Interviewer: The target is ribosomal protein S20, from a marine sediment metagenome.

Target sequence: MARRRRTIFFPPKSPRLARAISITSPEQFRKSISRVRKLKGISSTTKKRALVLAKNRAAAQLKRKTLSTGERRQFTAITKIKIPKL

Starting nanobody: DVQLQASGGGSVQAGGSLRLSCVASQNIVKKYFMGWYRQVPGSQRERVALIFGDGTNYAGSVEGRFTISRDNAKNSIYLQMNNLKPEDSAVYYCRAESVYDYWGQGTQVTVSS

Co-folded model of the target and the binder:
Amino acid sequence: MARRRRTIFFPPKSPRLARAISITSPEQFRKSISRVRKLKGISSTTKKRALVLAKNRAAAQLKRKTLSTGERRQFTAITKIKIPKL
Amino acid sequence: DVQLQASGGGSVQAGGSLRLSCVASQNIVKKYFMGWYRQVPGSQRERVALIFGDGTNYAGSVEGRFTISRDNAKNSIYLQMNNLKPEDSAVYYCRAESVYDYWGQGTQVTVSS
């Protein structure tokens, strides 16, 4: 099943958001929220969409066959982090 | 936008070595899932190696022979390929995956008997 075709719309990619957001650990994702909040010239809606997309990508990693227990724990933790008002 | 530029492919005899490089145009390598994938004609791309945080993961067919590494200062990842076999012949792609999903151009690896 082609996941890309089923998505009606992906937000436009932003180099500033690409550089600000990391899903390598829960700690890095929390730092990402802080960095994204500080970005000027990007709407709160665009910021939230990017952080939600990052969480969805972390959740997608949980479906992989070759995921260690440590990796699974970290991605699960990221999916539980609430995105505050931006 | 972010671009990934893969290089280092070539032709080598079985038992030989090659080192692939992938440079990102933005400072993302520390923050992203970075990986190498390969594809032979008629097949889907398969994951060869992944570097994530402080950990690495390899396909069983390459474990012990291939090593992925990262240089955050150069915004690059590498794939050291040792003891190459004809079945390692493929186009190799680097991938950066996080909030966005980026693929590099392929670099051809050809291993002769």

Designer: All structures and binding effects here are inferred by computation, not observed.

Interviewer: Numbering sequentially along each chain, what does Y32G do in the binder's CDR1?

Designer: The starting design has no reliable pose, so Y32 has no contacts to describe. The mutation is predicted to improve binding greatly, and this mutant becomes the incumbent. G32 only grazes target I23 and T24. Removing the ring may let the loop approach the target, or glycine may allow a backbone shape that fits.

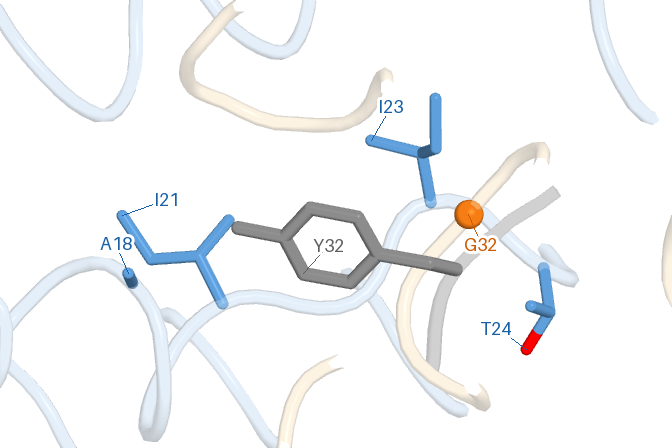
Y32G near target I23 and T24, with the old side chain gray, the new one orange and target residues blue. Dashes in these pictures mark polar contacts in a single prediction; the description keeps to bonds found in a majority of the models.

Interviewer: Next door, binder F33 rests against target I23, Q61 and F75. What about F33V?

Designer: Computed binding goes up, so V33 is carried forward. Valine keeps only Q61, and several contacts elsewhere disappear, including a salt bridge from binder E97 to target R57. However, binder L50 now meets target R64, and binder F52 meets target E71. The smaller side chain probably lets CDR2 settle differently.

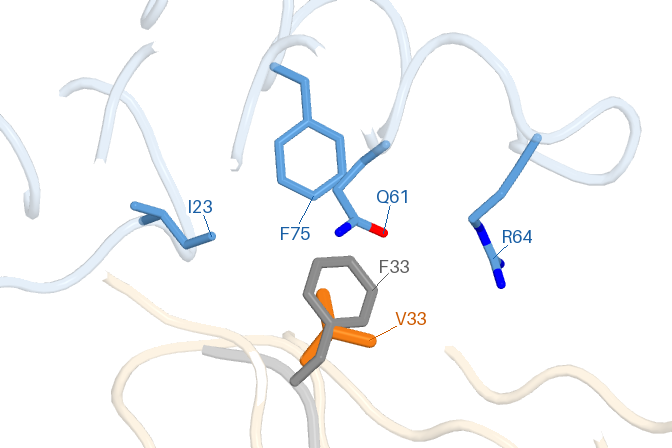
F33V with target I23, Q61, R64 and F75.

Interviewer: N27T changes a CDR1 residue that just brushes target R19. Does it matter?

Designer: It is predicted to be tolerated, with no real gain, and the incumbent stays. Threonine is just as peripheral, which likely explains the indifference.

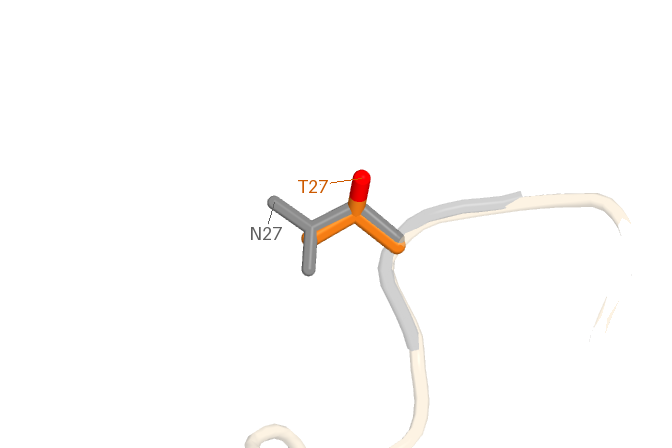
N27T, with no target residue near enough to draw.

Interviewer: What happens with G32D, where the binder's glycine lightly touches target I23 and T24?

Designer: It is expected to hurt badly. No reliable pose remains. Aspartate adds bulk and charge and restricts the backbone, any of which could spoil a close approach.

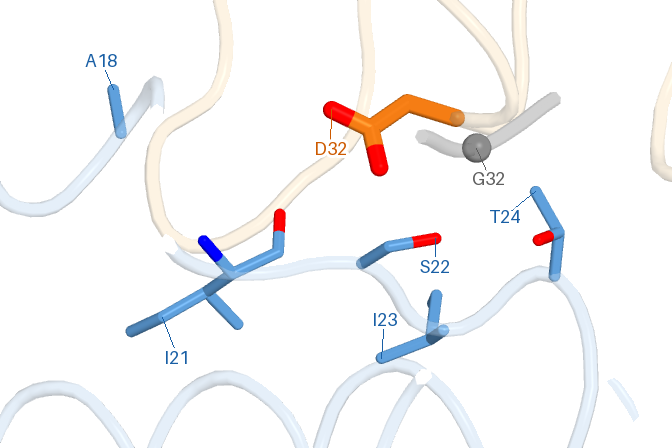
G32D beside target I21, S22, I23 and T24.

Interviewer: And K30L? That CDR1 lysine skims target S22 and T24.

Designer: Computed binding is essentially unchanged, so K30 stays. Leucine skims the same residues, and binder V99 gains a backbone hydrogen bond to target R57. The lysine's charge seems to contribute little.

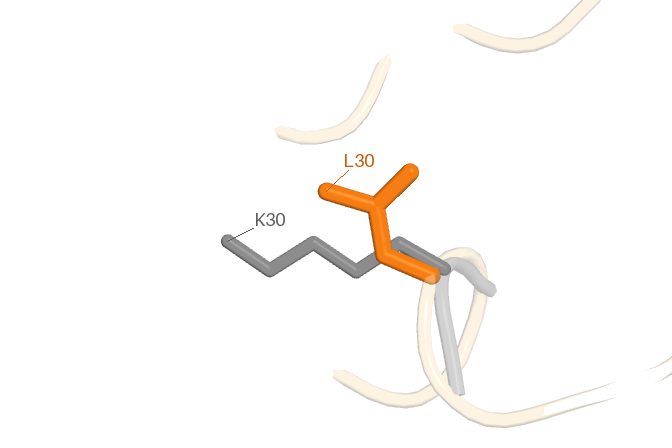
K30L, with no target residue within drawing range.

Interviewer: In CDR3, V99 nestles among target A18, I21, A50, L53 and A54. How does V99Y fare?

Designer: It is predicted to impair binding and is dropped. Tyrosine keeps those contacts, reaches target P11 and L17, and hydrogen-bonds to the backbone of P12 and S14. But binder K31 loses its backbone pairing with target I23, and binder Y100 loses its bond to target S14. The larger ring seems to gain contacts at its neighbors' expense.

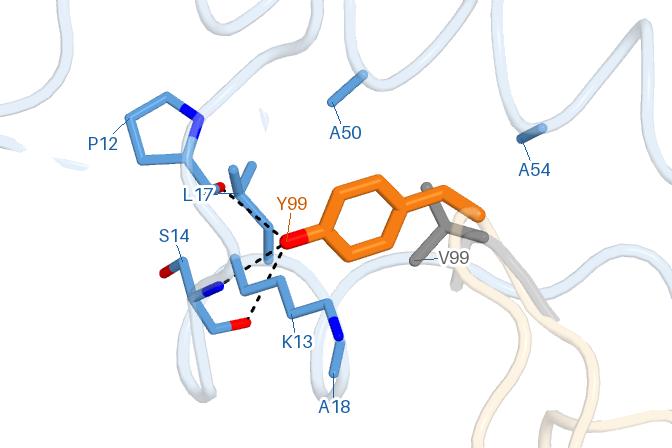
V99Y among target P12, S14, L17, A18, A50 and A54.

Interviewer: Binder Y100 lies against target K13, S14, A18 and L53, with that hydrogen bond to the S14 backbone. What does Y100L do?

Designer: It is predicted to be severely damaging. The mutant has no dependable pose. Leucine is hydrophobic but lacks the broad ring and polar tip, so greasiness alone appears insufficient.

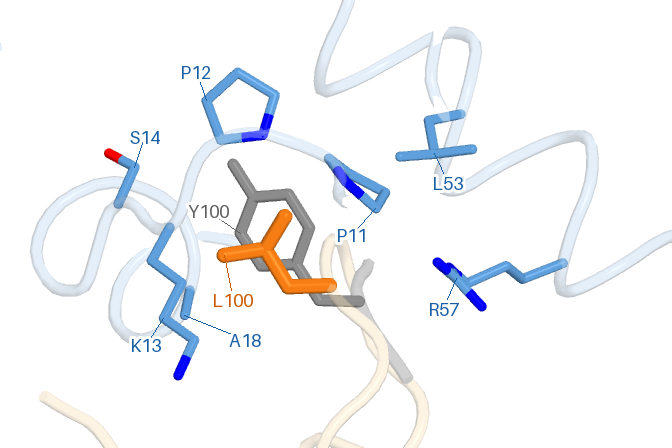
Y100L with target K13, S14, A18 and L53.

Interviewer: Over in CDR2, F52 contacts target E71 and F75. What comes of F52P?

Designer: This is predicted to stabilize the complex, and the new incumbent carries Y32G/F33V/F52P. Proline keeps both contacts and adds target L67. Binder V33 reaches target F75, the backbone of binder G55 hydrogen-bonds to target E71, and binder N57 leans on target T66. Binder R47 also no longer sits close to the similarly charged target R64. A compact, rigid ring may shape the loop for a closer fit.

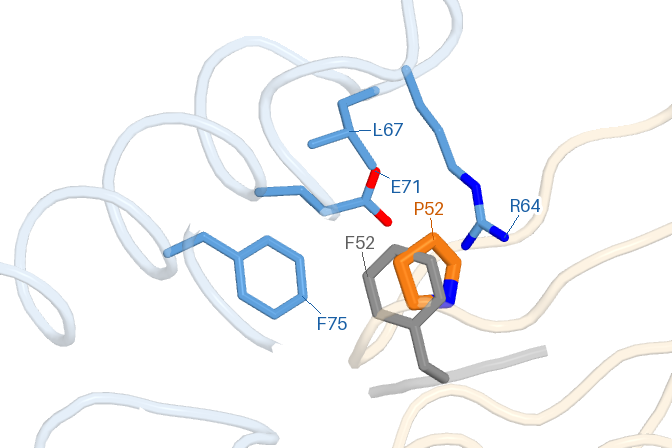
F52P with target R64, L67, E71 and F75.

Interviewer: Binder K30 still sits at the fringe of target S22 and T24. What about K30R?

Designer: The predicted effect is neutral, and the incumbent stands. Arginine makes the same glancing contact, while binder G55 loses its bond to target E71. As with leucine, the side chain here seems to matter little.

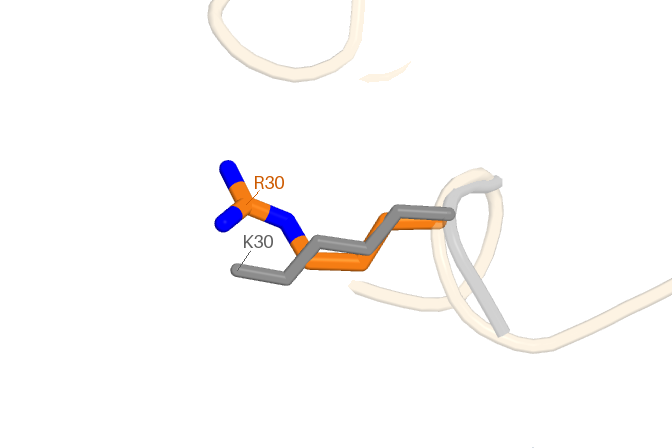
K30R, with no target residue close enough to show.

Interviewer: Binder K31 lies along target R19, I21 and S22, hydrogen-bonds to the R19 backbone and pairs backbones with I23. It is also near the positive target R35. What does K31E do?

Designer: Computed binding goes down sharply. Glutamate keeps the I23 pairing and the S22 contact, adding a backbone hydrogen bond there, but lets go of R19 and I21. Binder V99 also loses its bond to target R57, and binder Y100 its contact with target L53. Lysine's reach and its bond to R19 apparently outweigh any repulsion from R35.

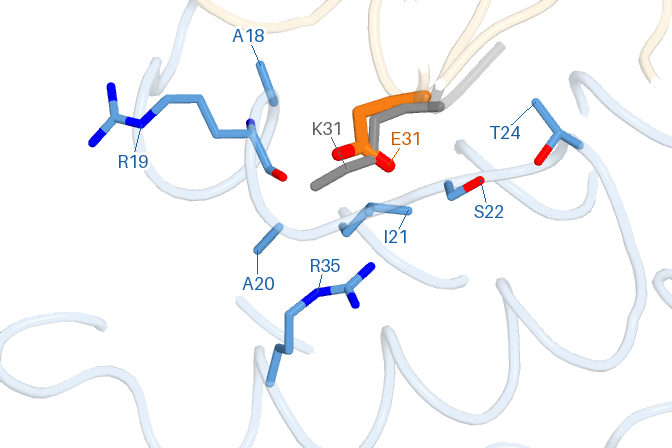
K31E with target R19, I21, S22 and R35.

Interviewer: How about Y100W, replacing the binder tyrosine that covers target K13, S14, A18 and L53?

Designer: It is predicted to be tolerated without an advantage, so tyrosine stays. Tryptophan keeps those contacts, extends to target P11, P12 and L17, and hydrogen-bonds to the backbone of P11 instead of S14. Backbone hydrogen bonds from binder G55 and D101 are lost, perhaps offsetting the wider coverage. Another large aromatic can seemingly do this job.

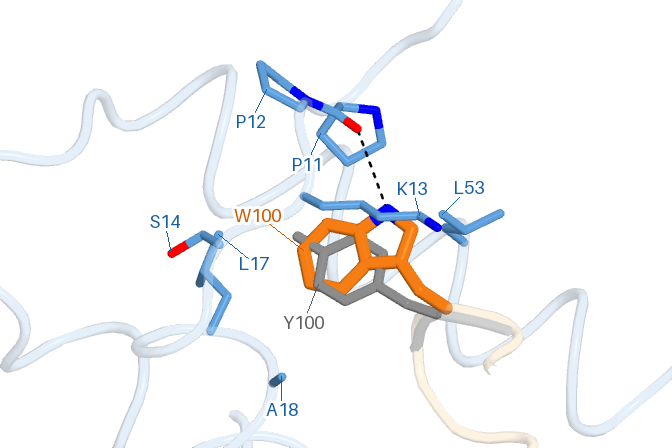
Y100W with target P11, P12, K13, S14, L17, A18 and L53.

Interviewer: Binder V33 now touches target Q61 and F75. What if V33F restores the original residue?

Designer: That is predicted to destabilize the complex substantially. Phenylalanine regains target I23, but binder P52 loses target L67 and F75, and the binder's framework Y37 loses its hydrogen bond to target R64. The ring probably props CDR2 away from the target, consistent with the earlier comparison at this position.

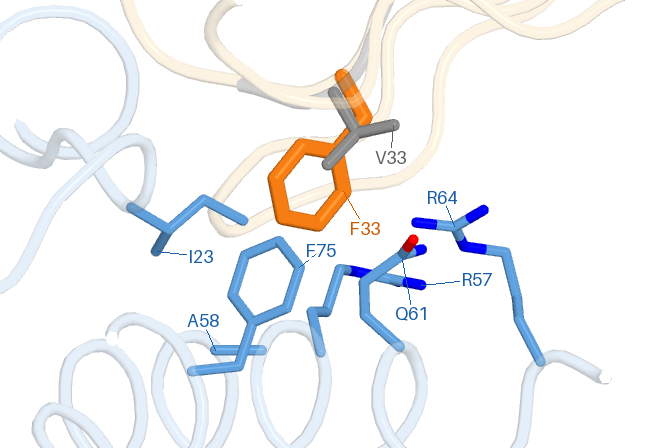
V33F with target I23, Q61, R64 and F75.

Interviewer: Y100T puts a small polar residue where the binder's ring meets target S14 and L53. What is the prediction?

Designer: It is expected to hurt greatly. No credible pose emerges. Threonine has a hydroxyl, but is presumably too short to place it as tyrosine does or to cover the same surface.

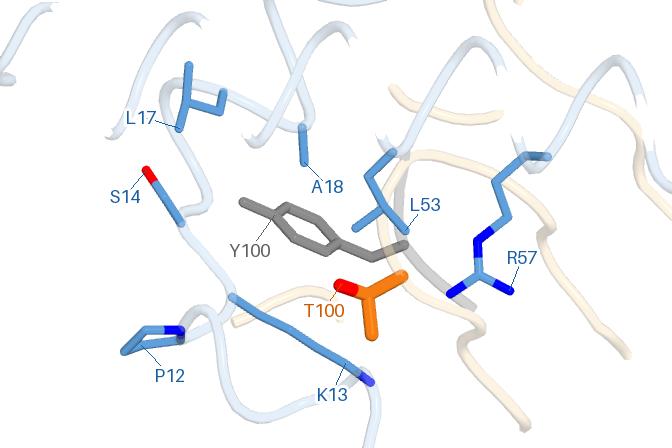
Y100T laid onto the earlier design's pose, with target K13, S14, A18 and L53.

Interviewer: And G32E, at the binder glycine that grazes target I23 and T24?

Designer: Computed binding falls steeply. Again there is no trustworthy pose. Tyrosine, aspartate and glutamate all share that result, which suggests a need for space or backbone freedom more than an aversion to negative charge.

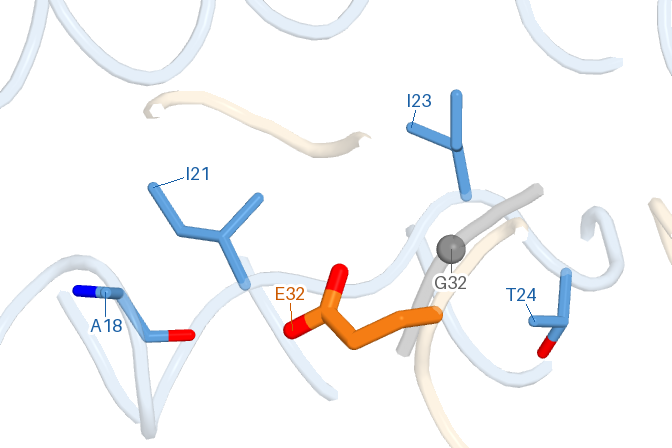
G32E near target A18, I21, I23 and T24.

Interviewer: In CDR2, L50 leans against target R64. What does L50D bring?

Designer: Computed binding holds about level, and L50 is retained. Aspartate forms a salt bridge with that arginine, but binder E97 loses its own bridge to it, and binder Y37 its hydrogen bond. Binder R47 moves close to it as binder R95 moves away. The arginine appears simply to trade partners.

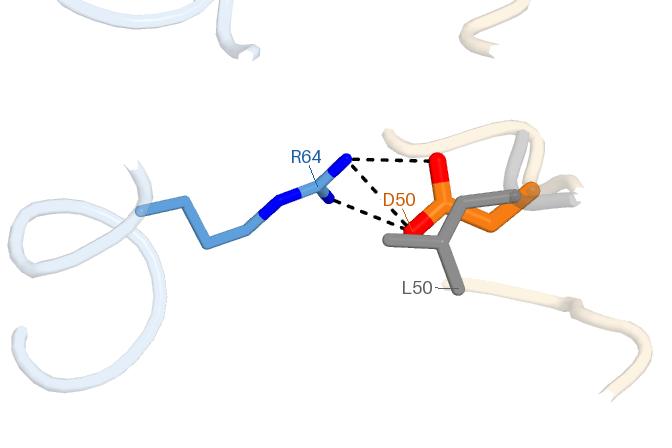
L50D with target R64.

Interviewer: What about Y100V, in place of the binder's ring against target K13, S14, A18 and L53?

Designer: It is predicted to impair binding severely. The pose becomes uncertain. Like leucine, valine offers neither an aromatic face nor a side-chain hydrogen bond, which may be why.

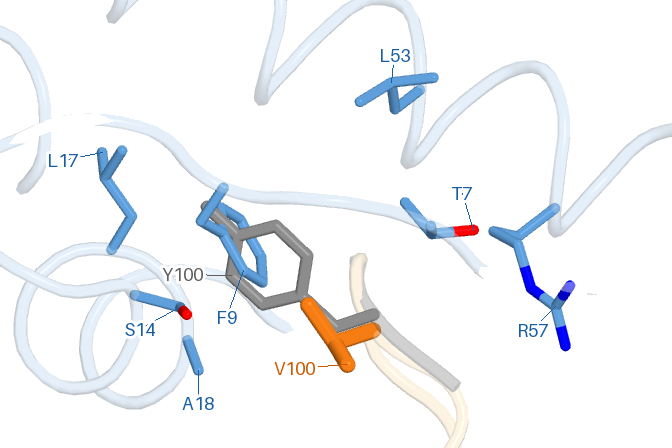
Y100V with target S14, L17, A18 and L53.

Interviewer: And Y100A, trimming the side chain that makes those same contacts to a methyl group?

Designer: That is predicted to be highly damaging. It leaves no reliable pose, probably because the patch goes uncovered. Of the residues tried here, only tyrosine and tryptophan support the modelled complex.

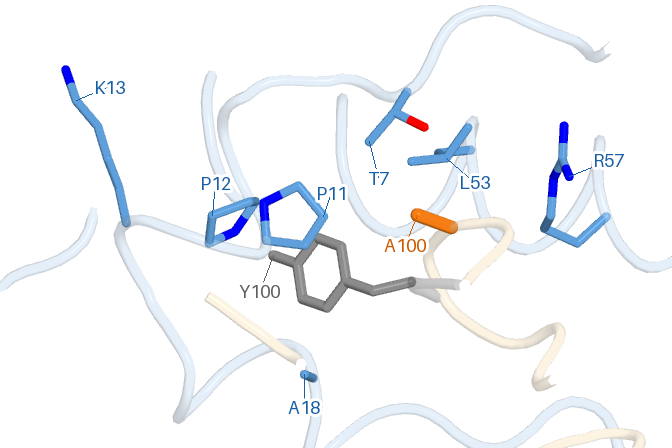
Y100A with target P12, K13, A18 and L53.

Interviewer: Which design comes out best overall?

Designer: Y32G/F33V/F52P, which has a confidently modelled interface and far better predicted binding than the start.

Final sequence: DVQLQASGGGSVQAGGSLRLSCVASQNIVKKGVMGWYRQVPGSQRERVALIPGDGTNYAGSVEGRFTISRDNAKNSIYLQMNNLKPEDSAVYYCRAESVYDYWGQGTQVTVSS

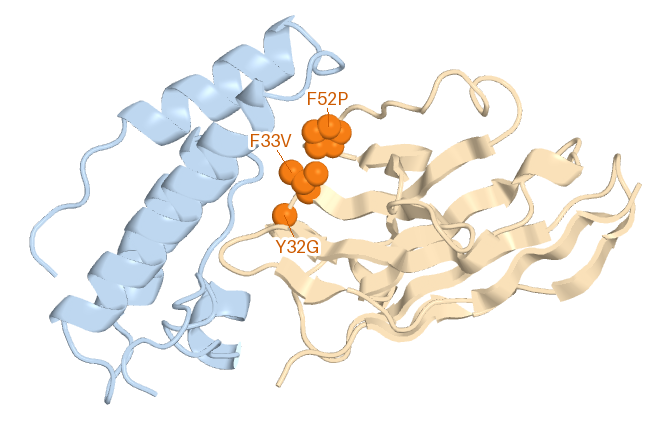
The final complex, with the target pale blue, the binder pale orange and the changed side chains as orange spheres.

Interviewer: So what does this target want from a binder?

Designer: In CDR3, the predictions favor a large aromatic with a hydrogen-bond donor at 100, over target K13, S14, A18 and L53. Beside it, they prefer compact valine at 99 against target I21 and the A50 to A54 stretch.

In CDR1, they favor lysine at 31 along target R19 to I23, glycine at 32, and valine at 33 by target Q61 and F75. In CDR2, proline at 52 suits target L67, E71 and F75. Binder Y37 and E97 supply polar partners for target R64, though neither is tested by mutation.

They argue against nonaromatic residues at 100, aromatic bulk at 32, 33 or 99, and acids at 31 or 32, even on this strongly basic target. The changes at 27, 30 and 50 offer no predicted gain, and extra contacts seem to help only when the existing interface can accommodate them.